Substitutions in a minibinder against a Mesorhizobium VRR-NUC domain-containing protein

The target is a VRR-NUC domain-containing protein from an unclassified Mesorhizobium.

Target sequence: MSEHQIQVSIISYLDRVLPSTIRAVGVSNNPRSAIAGAKEKARGMRKGFPDILLTGAFHGLLEVKQEGSYLRPEQEEWRDFLAAQQVPVAVVRSIDDVRETLTGWGVRLREAA

Starting binder sequence: QLTPMALFIFLMAQFWSIADDLSDDDYDELEDLVGRAEEAKDRDPAEFRRLLRKLAKRVEELMAEVDEAKRRAAQ

The two are predicted to dock like this:
């Protein structure tokens, strides 16, 4: 299963199990435009940012990886920076990883445990 | 409890999550706020917090507009 397919599955799961006070959205890493240097700088700023944003009553980020894949250097930089800011961030490879991560963060899920 | 820097990160992520759905004008407005906030974060904490409040308000409004547009398209 590709990382994109895994991400789609995870977002579908999150839409079902998150309380109404928390939403999950995919974060686009593709800049709108390749024109002008400022817009190219914005494209560079987004490089390696985690794939899924949780926001609302809880804030956190999920990086989706296939089994056996490693974080790229720009992903590691964002992960280290986010950790230094005490932003919840985790690498997830499956719906089970997501469930375990959310439980560990103290997020209440609508599905039966 | 979010530090100002963590809040800035989440506001940028929210912007990026809707960036492809924004008009060029709205996109440029948010990019300007992000750039100004980035410049202020190390120089002027009060200005940084002020810009974060503006960014938060605009992102919230634009996310609601994008959500509404998507609901209409699904009908």
């Amino acid at each position: 299963m590709s990382e994109h397919q895994i991400q789609v599955s995870i977002i579908s799961y999150l839409d079902r199990v998150l309380p109404s006070t928390i939403r999950a959205v995919g974060v686009s890493n593709n800049p709108r435009s390749a024109i002008a240097g400022a817009k190219e700088k914005a494209r560079g700023m987004r490089k390696g940012f985690p794939d899924i944003l949780l926001t609302g009553a809880f804030h956190g980020l999920l990086e989706v990886k296939q089994e056996g894949s490693y974080l790229r250097p720009e992903q590691e930089e964002w992960r280290d920076f986010l950790a230094a800011q005490q932003v919840p961030v985790a690498v997830v490879r499956s719906i089970d990883d997501v469930r375990e991560t959310l439980t560990g963060w103290g997020v209440r899920l609508r599905e039966a445990a | 409890q979010l530090t100002p820097m963590a809040l800035f990160i989440f506001l940028m992520a929210q912007f990026w999550s809707i960036a492809d759905d924004l008009s060029d004008d709205d996109y440029d407005e948010l990019e300007d706020l992000v750039g100004r906030a980035e410049e202020a974060k190390d120089r002027d904490p009060a200005e940084f917090r002020r810009l974060l409040r503006k960014l938060a308000k605009r992102v919230e409004e634009l996310m609601a507009e994008v959500d509404e547009a998507k609901r209409r398209a699904a009908q």

All structures and changes in binding described here are predictions, not measurements.

Trial 1 introduces Q14L in binder helix 1 and is predicted to improve binding. Gln14 hydrogen-bonds to target Thr55, whereas Leu14 lies against target Val25 and Leu53. Covering these nonpolar side chains may outweigh the lost bond, although other contacts along the helix also shift. Leu14 is carried forward.

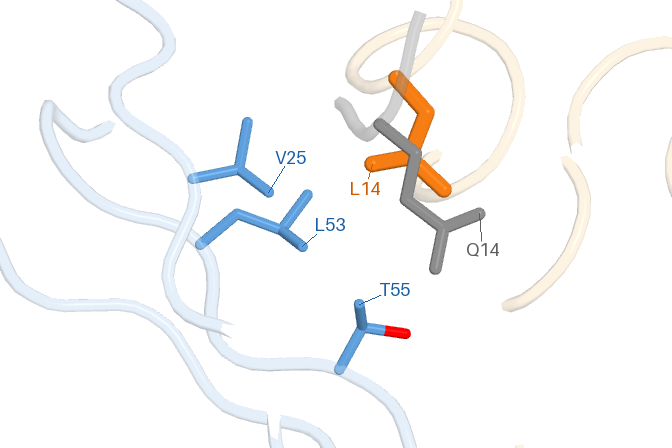
Q14L with target Val25, Leu53 and Thr55; in close-ups the old side chain is gray, the new one orange and the target's residues blue. Each close-up shows one of several predicted models, with close polar atoms joined by dashes; a bond that most other predictions lack is treated as absent in the text.

Trial 2, D20I in helix 1, is disfavored by the calculation relative to the running best. Asp20 rests on target Pro31 and hydrogen-bonds to the backbone of target Arg32. Isoleucine only grazes Arg32, and its side chain cannot form that bond, which probably explains the loss. Asp20 stays.

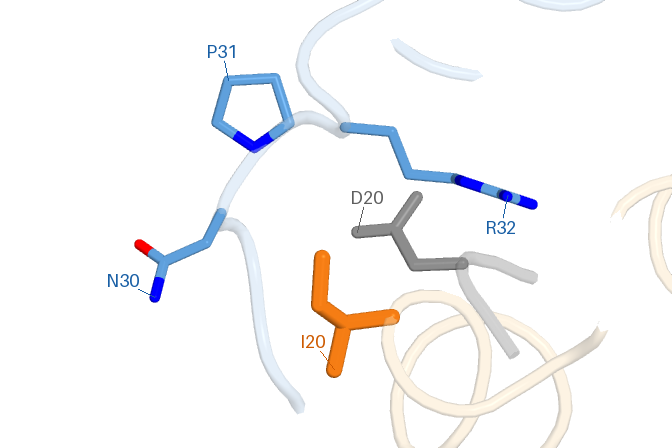
D20I with target Asn30, Pro31 and Arg32.

In trial 3, E38D in helix 2 leaves predicted binding about the same and is not kept. Glu38 has no persistent partner, while Asp38 forms a salt bridge with target Lys41. Binder Leu14 meanwhile loses contact with target Val25, possibly offsetting any gain.

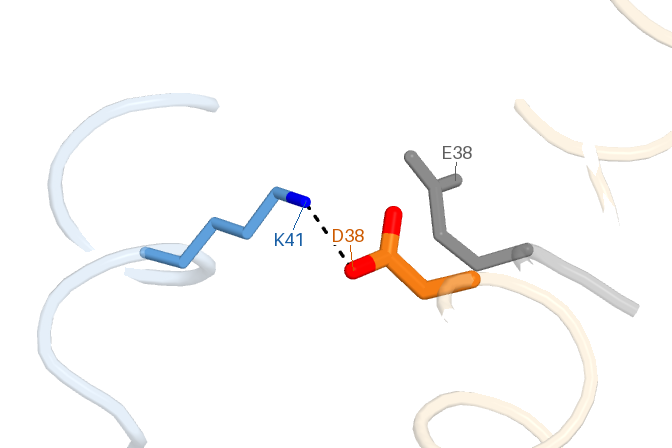
E38D with target Lys41.

Trial 4 makes A19S in helix 1, with essentially no predicted change. Ala19 makes no lasting contact, and serine only brushes target Arg32 and Arg46. Binder Tyr27 also reaches target Ile35, without evident benefit. The running best is unchanged.

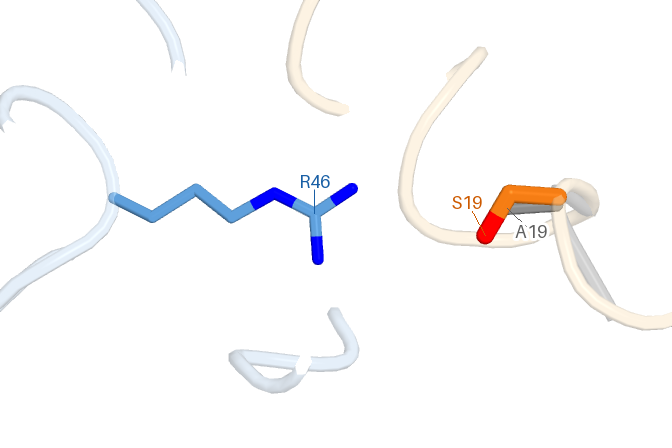
A19S with target Arg46, the old binder superimposed on the new pose.

Trial 5 combines A13I/D21A/M63R and is predicted to impair binding greatly. In the running best, Ala13 and Asp21 of helix 1 respectively sit against target Phe49 and skim target Arg32, while Met63 of helix 3 meets target Arg23. The variant cannot be placed reliably and is discarded. Crowding by the branched Ile13 and repulsion between the arginines are plausible, but these effects are not separated.

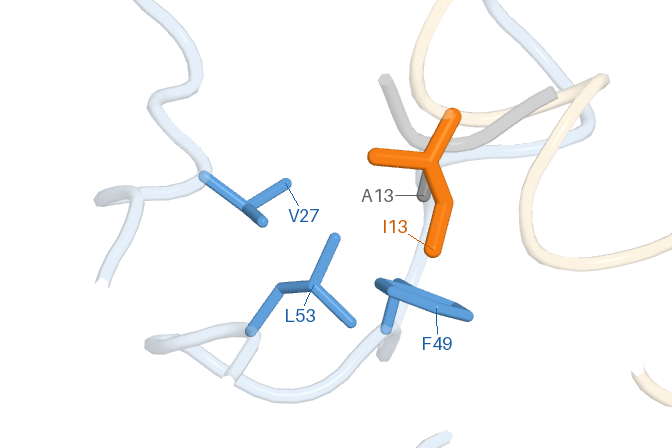
A13I with target Val27, Phe49 and Leu53.

With M5T/F10N/W16E, all in helix 1, the design in trial 6 is expected to be a much weaker binder. Met5 contacts target Phe81 and Gln85, Phe10 covers a patch including target Leu53, His59 and Val87, and Trp16 lies on target Met45, Arg46 and Phe49. No dependable complex emerges, probably because polar replacements strip away much of the helix's hydrophobic face. None is retained.

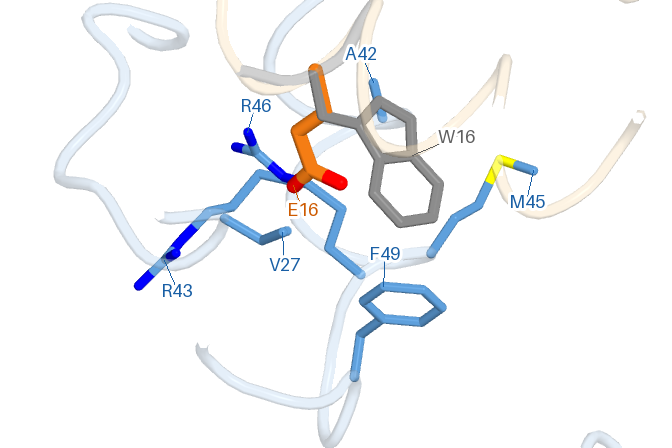
W16E with target Val27, Met45, Arg46 and Phe49, the variant superimposed on the earlier pose.

Trial 7 tests M63R alone, which is predicted to impair binding. Like methionine, the new arginine lies against target Arg23, but it brings two positive charges together, and binder Leu14 loses contact with target Val25. Repulsion is the likely cause, and Met63 stays.

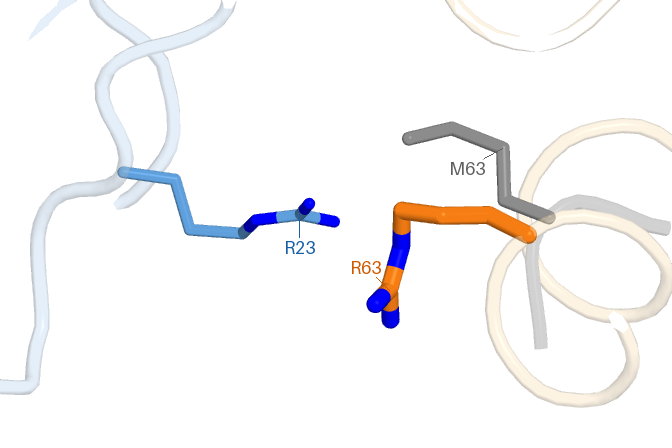
M63R with target Arg23.

The calculation strongly disfavors trial 8, A13S/D20H/L22G, and the running best stands. The substitutions affect Ala13, next to target Phe49, and Asp20, which bonds to the target's Arg32 backbone. Leu22, in the loop after helix 1, has no stable target contact, though glycine could loosen that turn. With no trustworthy model of the new interface, the cause remains unassigned.

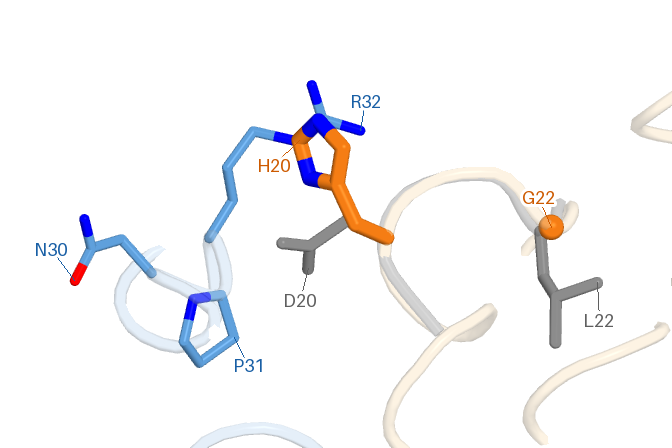
D20H/L22G with target Asn30, Pro31 and Arg32, the variant superimposed on the earlier pose.

Trial 9, A13V/Y27D, is expected to give a weaker binder. Valine extends the contact of position 13 from target Phe49 to Val27 and Leu53. In helix 2, Asp27 forms salt bridges with target Arg32 and Lys39, where tyrosine has no consistent partner. However, binder Trp16 loses target Phe49 and binder Phe10 loses target Gly60, so the added contacts may come at the expense of better packing nearby. Neither substitution is kept.

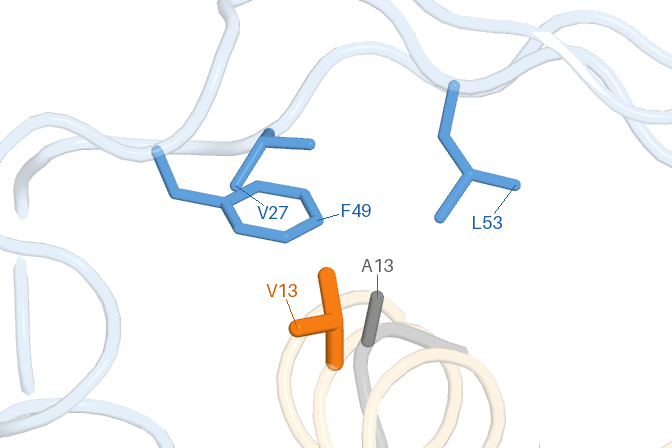
A13V with target Val27, Phe49 and Leu53.

In trial 10, I9F in helix 1 is predicted to impair binding severely. Ile9 fits among target Phe49, Trp78, Phe81 and Leu82. Phenylalanine keeps Trp78 and Phe81 but trades the others for target Met45, while binder Thr3 and Met5 lose their respective contacts with target Gln85 and Phe81. A new salt bridge from binder Glu31 to target Lys39 does not compensate. The ring appears to have the wrong size or shape for this hydrophobic pocket, and Ile9 stays.

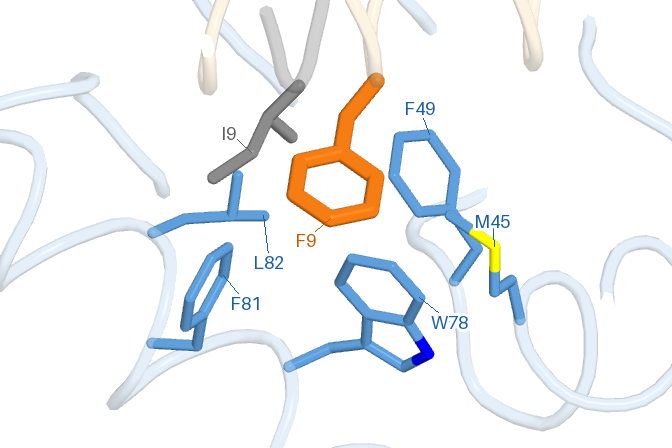
I9F with target Met45, Phe49, Trp78, Phe81 and Leu82.

Trial 11 introduces L2P/A13R/D20L and is strongly disfavored by the calculation. Leu2, near the binder's N terminus, normally touches target His59. Arg13 would put a long, charged side chain beside target Phe49, and Leu20 cannot reproduce the aspartate's bond to the target backbone. Any of these changes could contribute, but the variant's placement is too uncertain to tell. It is set aside.

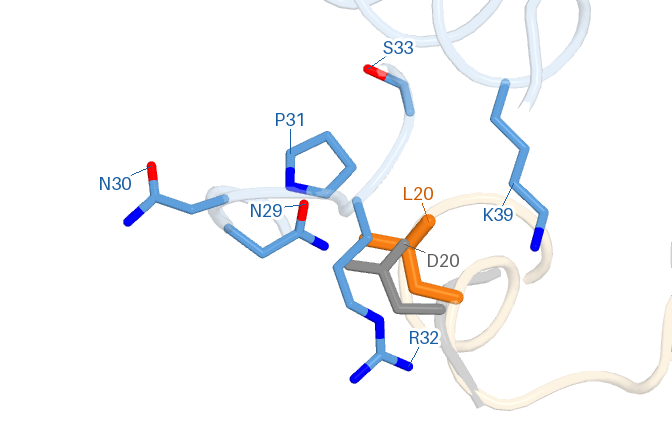
D20L with target Asn30, Pro31, Arg32 and Lys39, the variant superimposed on the earlier pose.

Trial 12 introduces F10I/A19S/E39D and is favored by the calculation. Ile10 keeps the phenylalanine's contacts with target Leu53 and His59 but gives up Gly60, Leu61 and Val87. Ser19 lightly touches target Arg32 and Arg46, and binder position 39, in helix 2, has no regular partner before or after. Binder Trp16 gains target Val27, and binder Ser17 replaces Leu14 against target Val25. A smaller residue at position 10 may let the helix settle differently, although that substitution is not isolated. All three are carried forward.

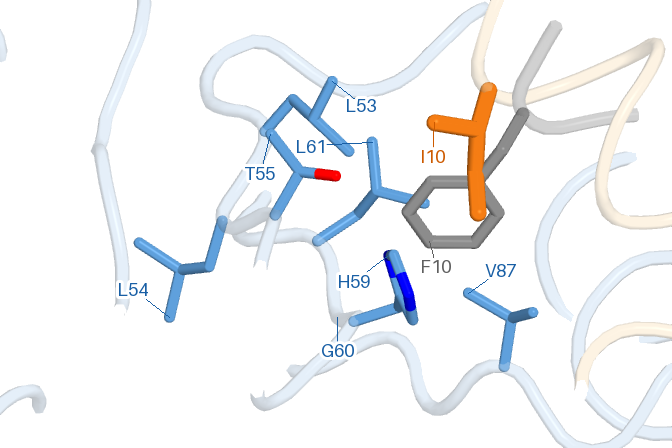
F10I with target Leu53, His59, Gly60, Leu61 and Val87.

Trial 13, I9E/E31Q, is expected to yield a far weaker binder and is not adopted. Glu31 of helix 2 only skirts target Lys39 and Ala42, whereas Ile9 occupies the pocket around target Phe49 and Phe81. No reliable bound arrangement is found. The cost of burying a carboxylate among nonpolar side chains is the likelier explanation, though E31Q cannot be excluded.

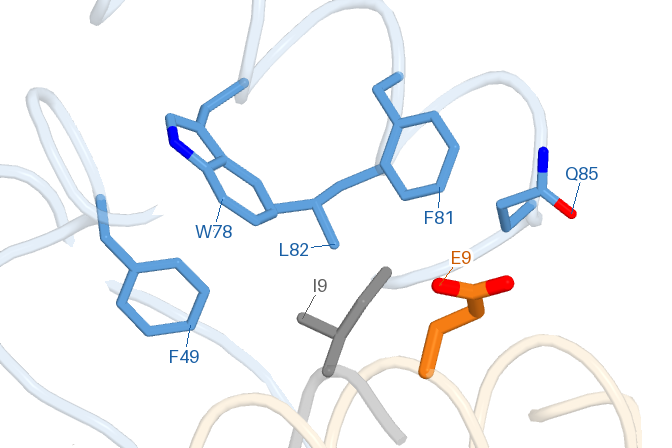
I9E with target Phe49, Trp78, Phe81, Leu82 and Gln85, the variant superimposed on the earlier pose.

In trial 14, the reversion L14Q has little effect on predicted binding. Glutamine maintains the contact with target Leu53 and recovers its hydrogen bond to target Thr55, while binder Ala13 gains contact with Leu53 and binder Ile10 loses it. The earlier advantage of leucine therefore seems to depend on the surrounding residues. The running best keeps Leu14.

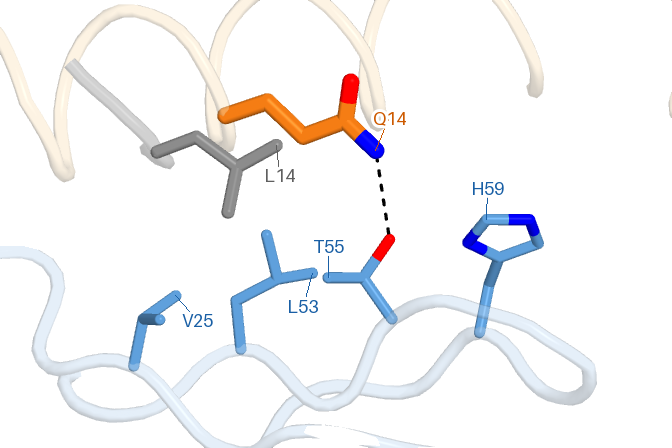
L14Q with target Val25, Leu53, Thr55 and His59.

Trial 15 pairs A6V/E38D and is predicted to improve binding. Ala6 in helix 1 scarcely reaches target Gln85 and Val87, whereas the larger valine sits against Val87. Binder position 38 moves from target Lys41 to Met45. Binder Trp16, through its backbone, and Asp20 gain hydrogen bonds to target Ser28, although binder Thr3, Ile9 and Ile10 lose target Gln85, Trp78 and Leu53, respectively. Hydrophobic filling by Val6 is a plausible contributor, since E38D alone is neutral in trial 3, but that comparison involves an earlier design. Both substitutions are kept.

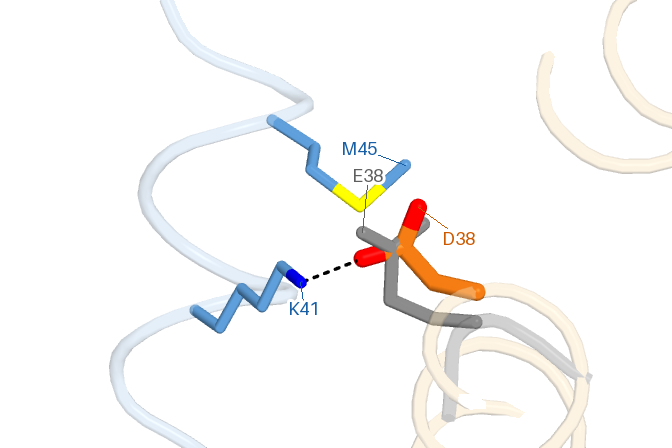
E38D with target Lys41 and Met45.

Trial 16 pairs I10F/M63R and is predicted to impair binding greatly, leaving the running best in place. Ile10 contacts target His59 and Met63 just reaches target Arg23, while the variant has no well-defined position on the target. Arg63 presumably brings back the repulsion inferred in trial 7. Phenylalanine, accommodated in earlier designs, might fit less well beside binder Val6, but no contacts are available to test this.

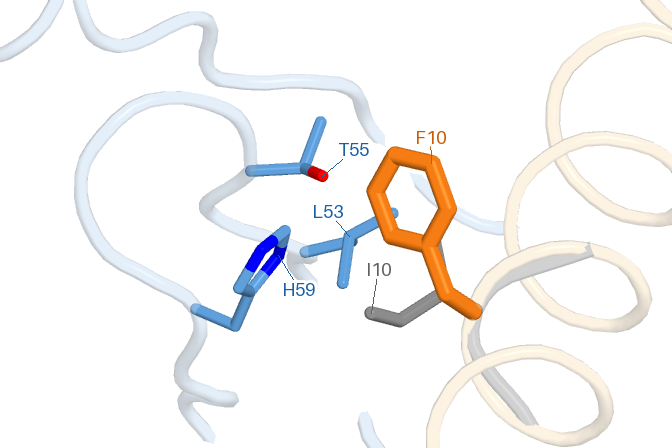
I10F with target Leu53, Thr55 and His59, the variant superimposed on the earlier pose.

The best design overall comes from trial 15 and carries A6V/F10I/Q14L/A19S/E38D/E39D. Its interface is modelled with confidence, and it is expected to be a much stronger binder than the starting design.

Final binder sequence: QLTPMVLFIILMALFWSISDDLSDDDYDELEDLVGRADDAKDRDPAEFRRLLRKLAKRVEELMAEVDEAKRRAAQ

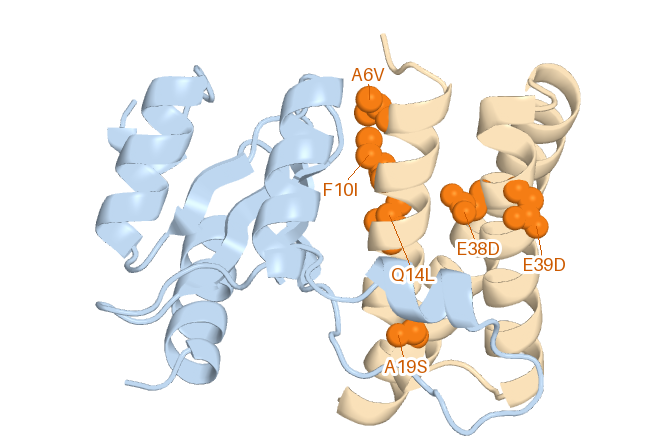
The final complex, with the target pale blue, the binder pale orange and the side chains that differ from the start as orange spheres.

Against this target, the predictions favor a helix whose hydrophobic face is closely matched in size to the surface beneath it. Binder Met5 and Val6 cover target Phe81, Gln85 and Val87, and binder Ile9 fills the pocket of target Phe49, Phe81 and Leu82. Binder Phe8 and Met12 meet target Met45, while the large ring of binder Trp16 spans target Val27, Met45, Arg46 and Phe49. The favored design also has isoleucine at position 10 and a small alanine at 13, and position 14 can accept leucine or glutamine, depending on its neighbors.

Polar contacts border this face. Binder Asp20 hydrogen-bonds to target Ser28, the binder's following loop and Asp24 hold target Arg32, and binder Asp67 pairs with target Arg23. The predictions disfavor phenylalanine at binder position 9, a nonpolar replacement for Asp20 and a positive charge at 63. They also disfavor a charge at 9, replacement of Ala13 and polar residues at 5, 10 and 16, although these are tested only in combinations. Added salt bridges bring no net predicted gain in these trials, so preserving the fit of helix 1 appears to matter more.